User: The target is the regulatory protein RecX from Actinomycetota.

Target sequence: MSPRARPDSAPTTPADPAERAREIALRLLTHSSKSEEQLRDGLISRDVDPAIADEIIARFREVDLLDDTALAASIARTRHQERGKSRRAIDQELRRKGFSSDDIGTALDQISVDDEWEAARSLAAKRWSSLNGHDDQVKVRRVVGMLGRKGYSPDLAFGVVKELQRADRADT

Starting minibinder: MDEEERKVVEEFKRAAEEAKSREETKKIKRLYLIFKRKLEKNLTPETIEVIDWFIKKFDELFEKFKQ

Structure prediction before any mutation:
Amino acid sequence: MSPRARPDSAPTTPADPAERAREIALRLLTHSSKSEEQLRDGLISRDVDPAIADEIIARFREVDLLDDTALAASIARTRHQERGKSRRAIDQELRRKGFSSDDIGTALDQISVDDEWEAARSLAAKRWSSLNGHDDQVKVRRVVGMLGRKGYSPDLAFGVVKELQRADRADT
Amino acid sequence: MDEEERKVVEEFKRAAEEAKSREETKKIKRLYLIFKRKLEKNLTPETIEVIDWFIKKFDELFEKFKQ
């Protein structure tokens, strides 16, 4: 009690560099999920020694607080199912977030070519119907543009739009 | 429990003790529950004591931050 009337656990930053690094790492993960590379960058930008950052990351991996394989898979599923992103767009995002090629490949294996076509068809049909009353050329341009921004290839985008045009003609 | 796991426990304890809101407490608990699964694979008197401490601490925090 008396020699530690105010414990060394005072305020915000531990004196031991490894303790400080663990505190920062946990705080960053509490804020949001991170890839190992994102966490490493966050530690280094906060003046954590790179060797210590690498050790903290290895420890957090061992206790399941970091799992790049699971995180990449979760992001890929979420981006595809909730935002309609293509495999290509998801690949680019995962690379920017620092995931390994192996983890990216595994994550994208959840999305088959057929899944990608069906997602693009669903997005395109919804947008196409919202443009009823517009000139056909305007509708084509806008739907193909939207699919392109989600990362779909031109061949796929035009193929889907041709299906919609055929369906419209059959309904006339 | 190995030495590195004890260091992670101490960091969770610090985070819980410094929590300032219900939302922050929920986020800390979510991460802790992931870590707890690791501890549960090899229950010892030490790991049981840690788990009990966190049960009590999170109950205290959720009562403190009652909305």

Expert: All structures and binding effects here are computed, and only experiments could confirm them.

User: What do the binder substitutions E11R, R14A and F35L do together?

Expert: They bring a large predicted loss. In the starting binder, Glu11 lies against target Arg22 and Glu23, Arg14 forms a salt bridge with target Glu19, and Phe35 touches target Val63. The variant cannot be placed reliably, and no single substitution can be blamed. The start remains the template, the design each step builds on.

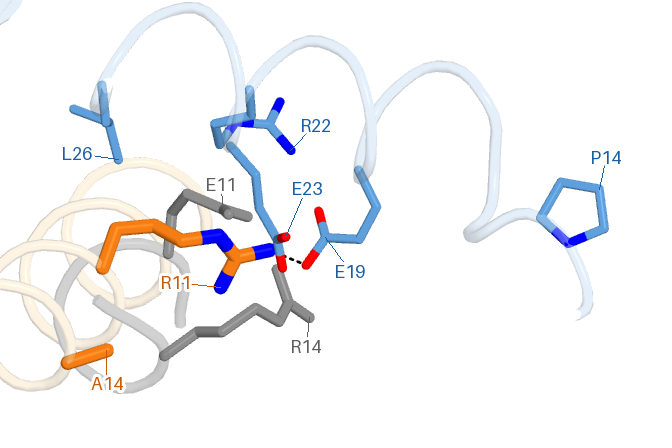
E11R and R14A near target Glu19, Arg22 and Glu23, with old side chains gray, new ones orange and target residues blue. The close-ups each come from a single predicted structure, whose polar contacts are dashed; a bond that most other predictions lack is treated as absent in the text.

User: And F35H alone?

Expert: It is predicted to be very harmful, leaving no dependable binding mode. Histidine is smaller and more polar than the binder's Phe35, so it probably makes a poorer partner for the target's hydrophobic Val63.

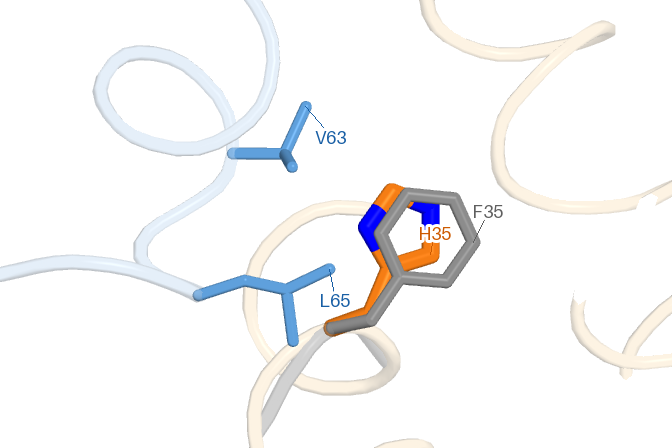
F35H overlaid on the template's pose, beside target Val63 and Leu65.

User: What about A15Q?

Expert: This step is a predicted gain and becomes the template. On the binder's first helix, Ala15 only grazes target Leu26. Glutamine rests against target Leu26 and Arg27 and hydrogen-bonds to the backbone of Glu23, so its extra reach plausibly helps. Elsewhere, binder Lys41 gains a salt bridge with target Asp64, while binder Glu11 loses its hydrogen bond to target Glu23.

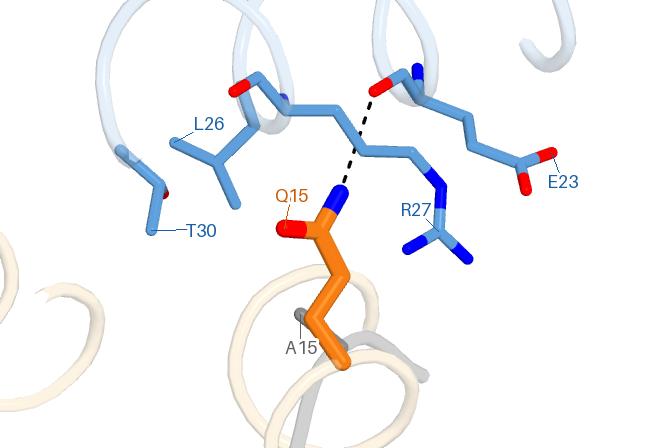
A15Q among target Glu23, Leu26, Arg27 and Thr30.

User: Does V9A matter?

Expert: It is predicted to be harmless, with no benefit, so the template stays. Neither valine nor alanine has a lasting contact with the target here.

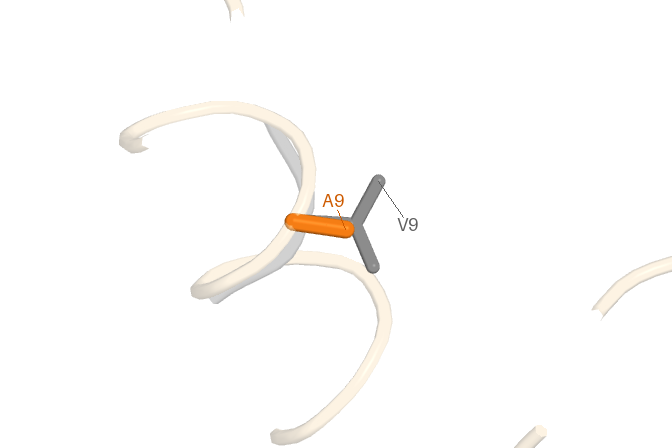
V9A, with no target residue close enough to draw.

User: Suppose D2S, V9A and E11I are combined.

Expert: The combination is predicted to be helpful, and all three substitutions enter the template. Binder Glu11 sits near the similarly charged target Glu23. Isoleucine removes that charge and nestles against target Arg22, Glu23 and Leu26. Since binder positions 2 and 9 stay off the interface, E11I is the likeliest contributor, though no step isolates it.

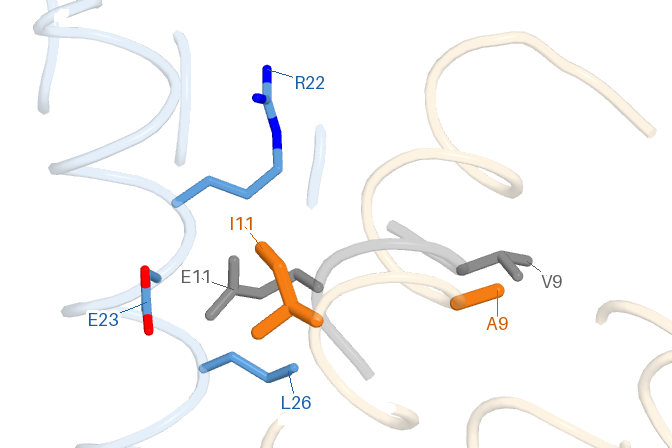
E11I and V9A, shown with target Arg22, Glu23 and Leu26.

User: How does R14Y fare?

Expert: The predicted loss is large. In this template, binder Arg14 forms a salt bridge with target Glu23. Tyrosine cannot supply the positive charge, which may be why the variant finds no convincing position on the target.

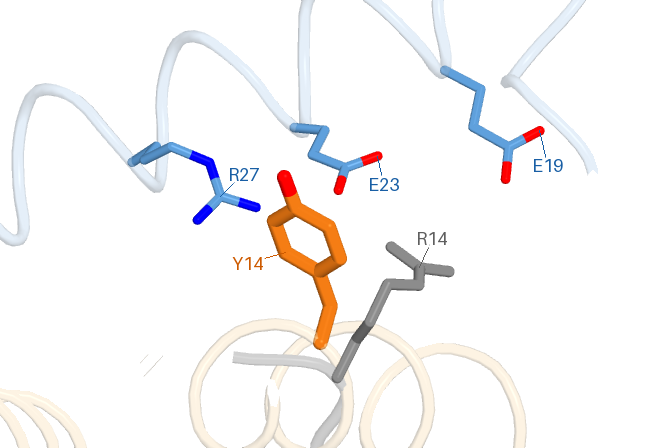
R14Y overlaid on the template's pose, near target Glu19, Glu23 and Arg27.

User: What happens with E4R?

Expert: It is predicted to be strongly harmful. Binder Glu4 pairs with target Arg22 and also touches Arg59 and Val63. An arginine would presumably be repelled by those target arginines, and no reliable complex emerges.

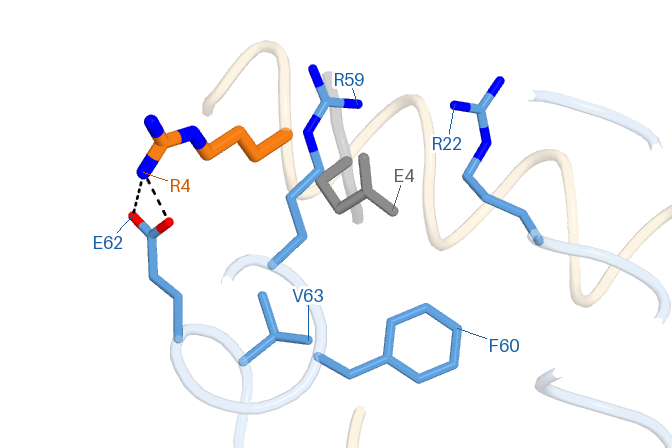
E4R near target Arg22, Arg59 and Val63.

User: And K7E?

Expert: That gives a large predicted loss. Binder Lys7 lies against target Arg22 despite their like charges, whereas glutamate forms a salt bridge with target Arg59. This looks favorable locally, but other contacts rearrange, and binder Glu4 loses its bridge to target Arg22 and its contact with Val63. Those losses may outweigh the new pairings in this template.

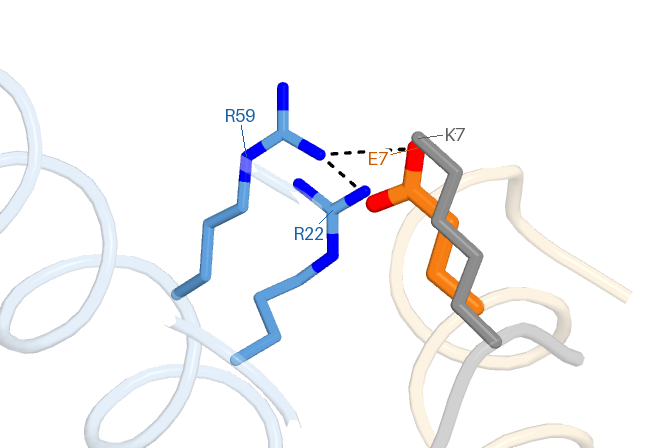
K7E with target Arg22 and Arg59.

User: What if K7E comes with I28Q and L31F?

Expert: Together they are predicted to be very harmful, with no trustworthy placement. On the binder's second helix, Ile28 touches target Thr30, and Leu31 sits among target Leu26, Leu29, Thr30 and Leu65. Added polarity or bulk could disturb that fit, but this step cannot separate either from the charge reversal.

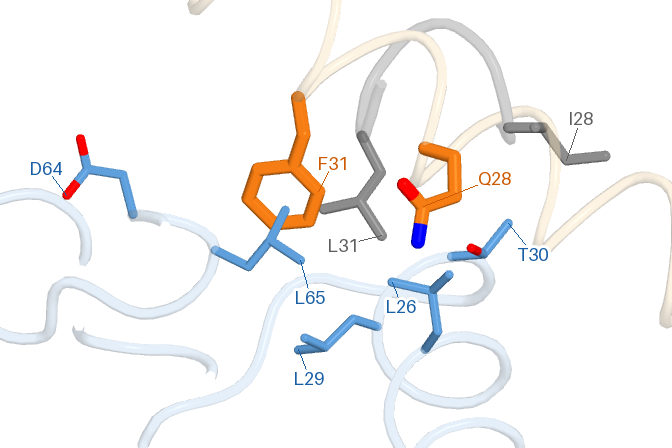
L31F and I28Q overlaid on the template's pose, by target Leu26, Leu29, Thr30 and Leu65.

User: How about K7L, I11D and E18K?

Expert: The result is a predicted loss. Binder Leu7 only brushes the target. Asp11 bridges to target Arg22 but gives up isoleucine's contacts with target Glu23 and Leu26. Binder position 18 switches its salt bridge from target Arg27 to Glu23, and binder Glu4 loses its bridge to Arg22. The new charge pairs apparently fail to repay what is lost.

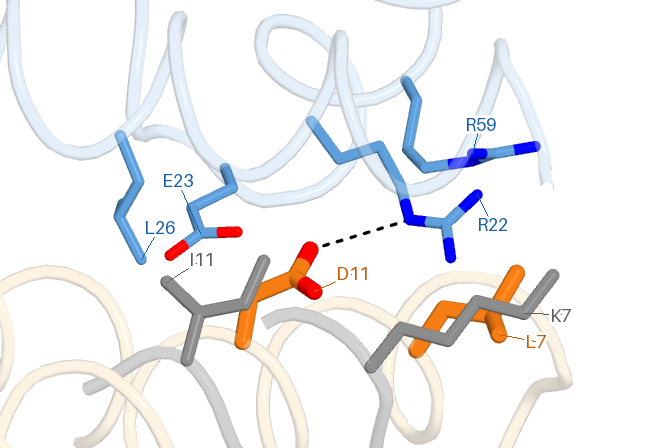
I11D and K7L with target Arg22, Glu23, Leu26 and Arg59.

User: What do F12Y, K27Q and L31M do?

Expert: A large predicted loss follows. In the template, Phe12 touches target Leu26, Lys27 touches target Thr30, and Leu31 occupies the target's leucine patch. An added hydroxyl or a flexible methionine might suit this surface less well, but the variant's placement is too uncertain to tell.

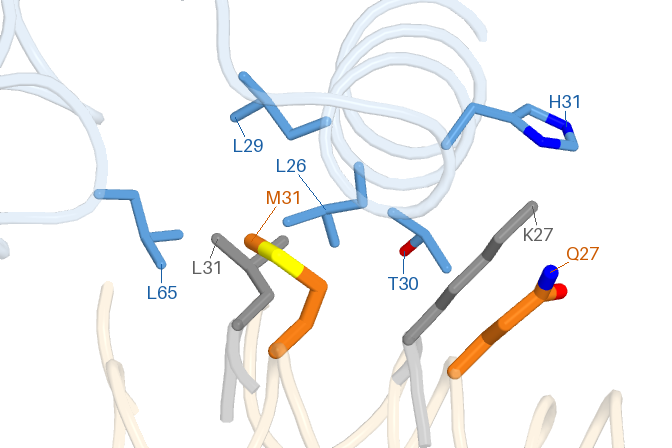
L31M and K27Q near target Leu26, Leu29, Thr30 and Leu65.

User: And E4D, V8Q and Q15V?

Expert: These are predicted to be highly harmful, leaving no well-defined complex. Aspartate shortens binder Glu4's reach toward target Arg22, and glutamine puts a polar group where binder Val8 meets target Leu65. Valine cannot make the hydrogen bond that binder Gln15 now forms with target Thr30. Any of these could contribute.

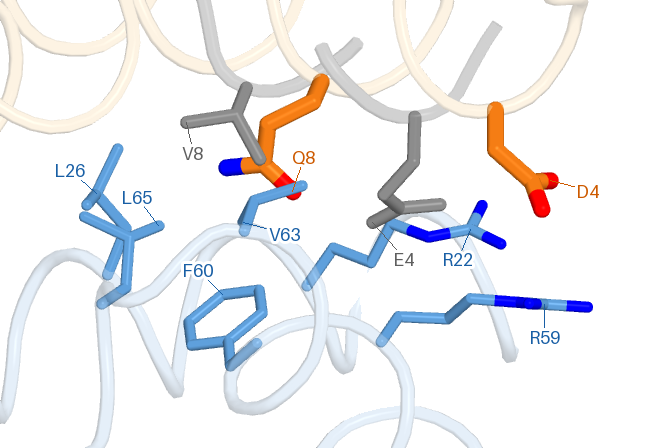
E4D and V8Q with target Arg22, Leu26, Arg59 and Leu65.

User: What does L31F do by itself?

Expert: It causes a large predicted loss, and the binder no longer docks reliably. Phenylalanine is hydrophobic too, so shape is the likely problem: its ring may not fit where leucine meets target Leu26, Leu29, Thr30 and Leu65.

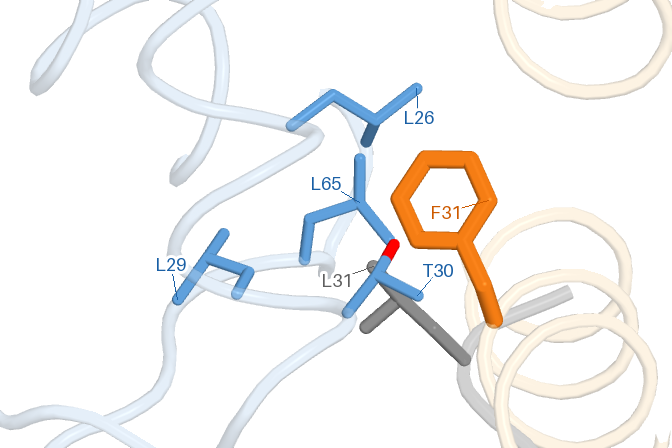
L31F overlaid on the template's pose, among target Leu26, Leu29, Thr30 and Leu65.

User: What about I55D?

Expert: It is a predicted gain and joins the template. Position 55 is on the binder's third helix, where neither residue steadily touches the target. Binder Lys38 loses a hydrogen bond to the backbone of target Glu62, so the contacts do not explain the improvement.

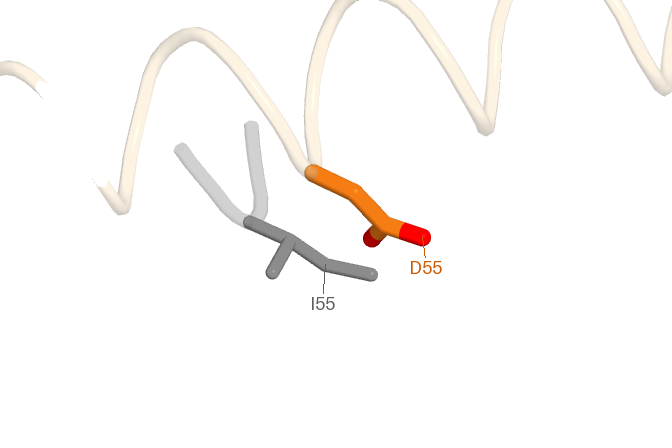
I55D, with no target residue near enough to show.

User: Does F62R change anything?

Expert: The predicted effect is neutral, and the template keeps Phe62. Neither side chain engages the target from this site on the binder's third helix.

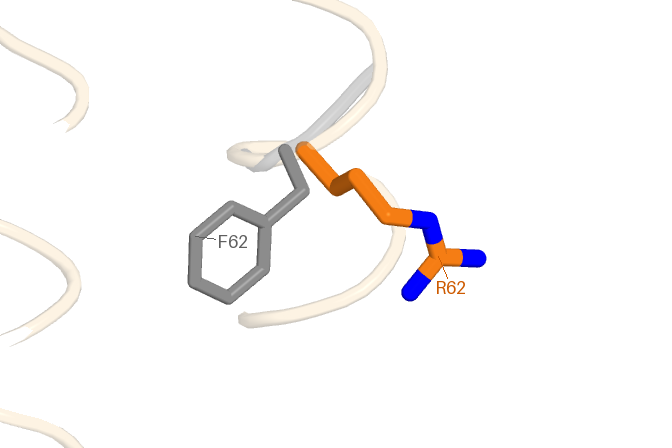
F62R, with no target residue within drawing range.

User: How do F12I, R30L and K38R fare?

Expert: They are predicted to be harmful. Binder Arg38 adds a salt bridge to target Asp64 and a hydrogen bond to the backbone of Glu62. However, binder Ile12 loses phenylalanine's contact with target Leu26, and Leu30 lacks arginine's hydrogen bonds to target Ser33 and the backbone of Leu29 and Thr30. Binder Leu31 also leaves the target's leucines, so the losses probably dominate.

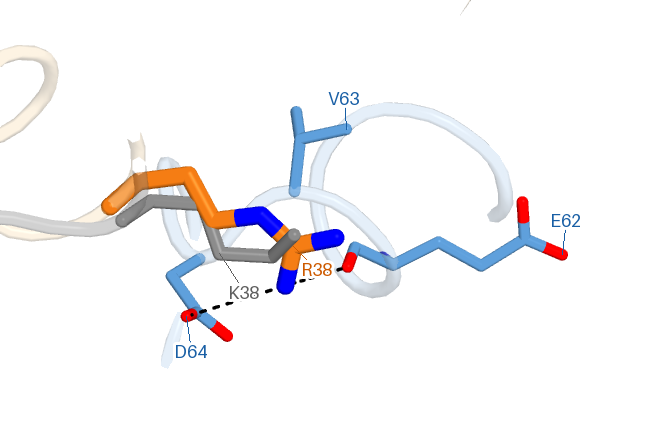
K38R beside target Glu62, Val63 and Asp64.

User: What about K7E with F12L and Q15M?

Expert: This set is predicted to be harmless, but brings no gain and is not kept. Binder Glu7 still touches target Arg22, without the bridge Lys7 now makes to target Glu19. Binder Leu12 loses contact with target Leu26, while Met15 trades the hydrogen bond to target Thr30 for contacts with Leu26 and Arg27. The cost of K7E thus seems to depend on the surrounding sequence.

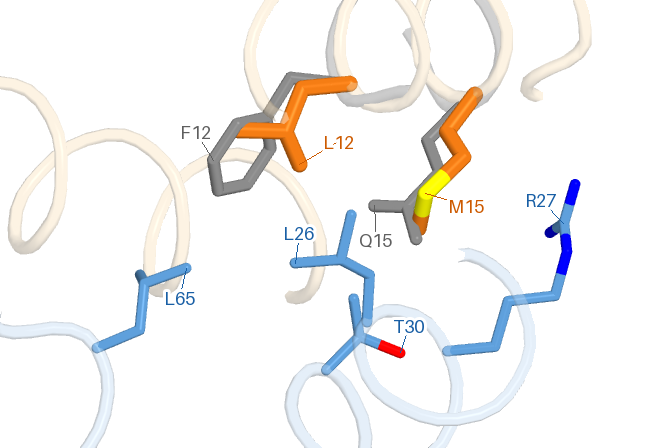
Q15M and F12L with target Leu26, Arg27, Thr30 and Leu65.

User: And E5A?

Expert: Essentially no change is predicted, so the template stands. Glutamate and alanine both merely skim target Val63, and binder Lys38 regains its hydrogen bond to target Glu62 without evident benefit.

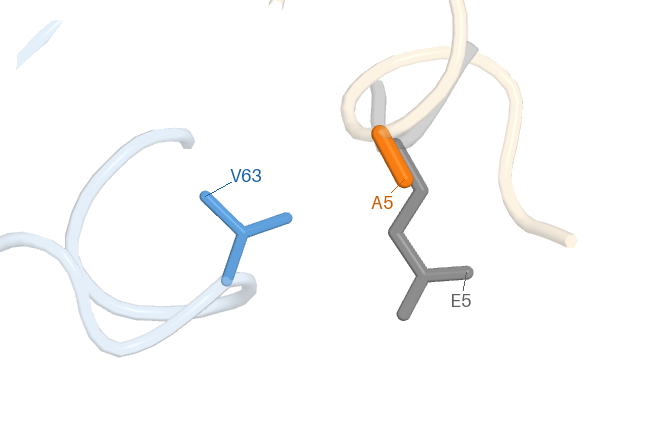
E5A near target Val63.

User: What does E18Q do?

Expert: It is predicted to be harmless, though not worth adopting. Binder Glu18 forms salt bridges with target Arg6 and Arg27, whereas glutamine hardly reaches Arg27. Those bridges seem to add little, perhaps because water competes for the charges.

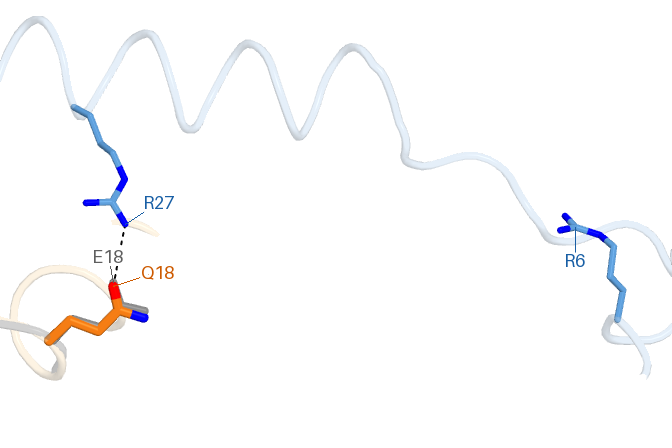
E18Q with target Arg6 and Arg27.

User: Which design ranks best overall?

Expert: The template carrying D2S, V9A, E11I, A15Q and I55D, which shows a large predicted gain over the start and a confidently modelled interface.

Its sequence: MSEEERKVAEIFKRQAEEAKSREETKKIKRLYLIFKRKLEKNLTPETIEVIDWFDKKFDELFEKFKQ

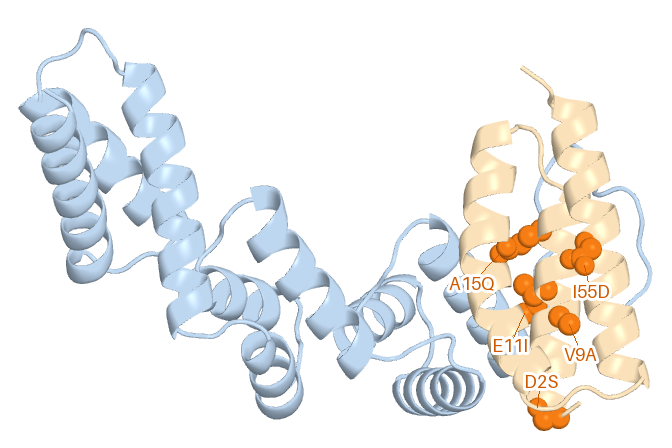
The whole final complex, with the target pale blue, the binder pale orange and side chains that differ from the start as orange spheres.

User: What does this target want from a binder?

Expert: The predictions favor hydrophobic side chains over the target surface around Leu26, Leu29, Thr30 and Leu65, supplied by binder Val8, Ile11, Phe12, Ile28 and Leu31. At binder position 15, they prefer glutamine's reach to alanine.

Around that center, they favor an acidic binder Glu4 facing target Arg22 and a basic binder Arg14 facing target Glu23. Binder Arg30 hydrogen-bonds around target Thr30, and binder Lys38 and Lys41 meet target Asp64, though none is varied alone. The charge at binder position 18 appears dispensable, and Asp55 is preferred for reasons the interface does not reveal.

In the binder, the predictions argue against arginine at position 4, tyrosine at 14, phenylalanine at 31, histidine at 35, and glutamate at 7 as a lone substitution. They also disfavor variants that add salt bridges while giving up contact with the target's leucine patch.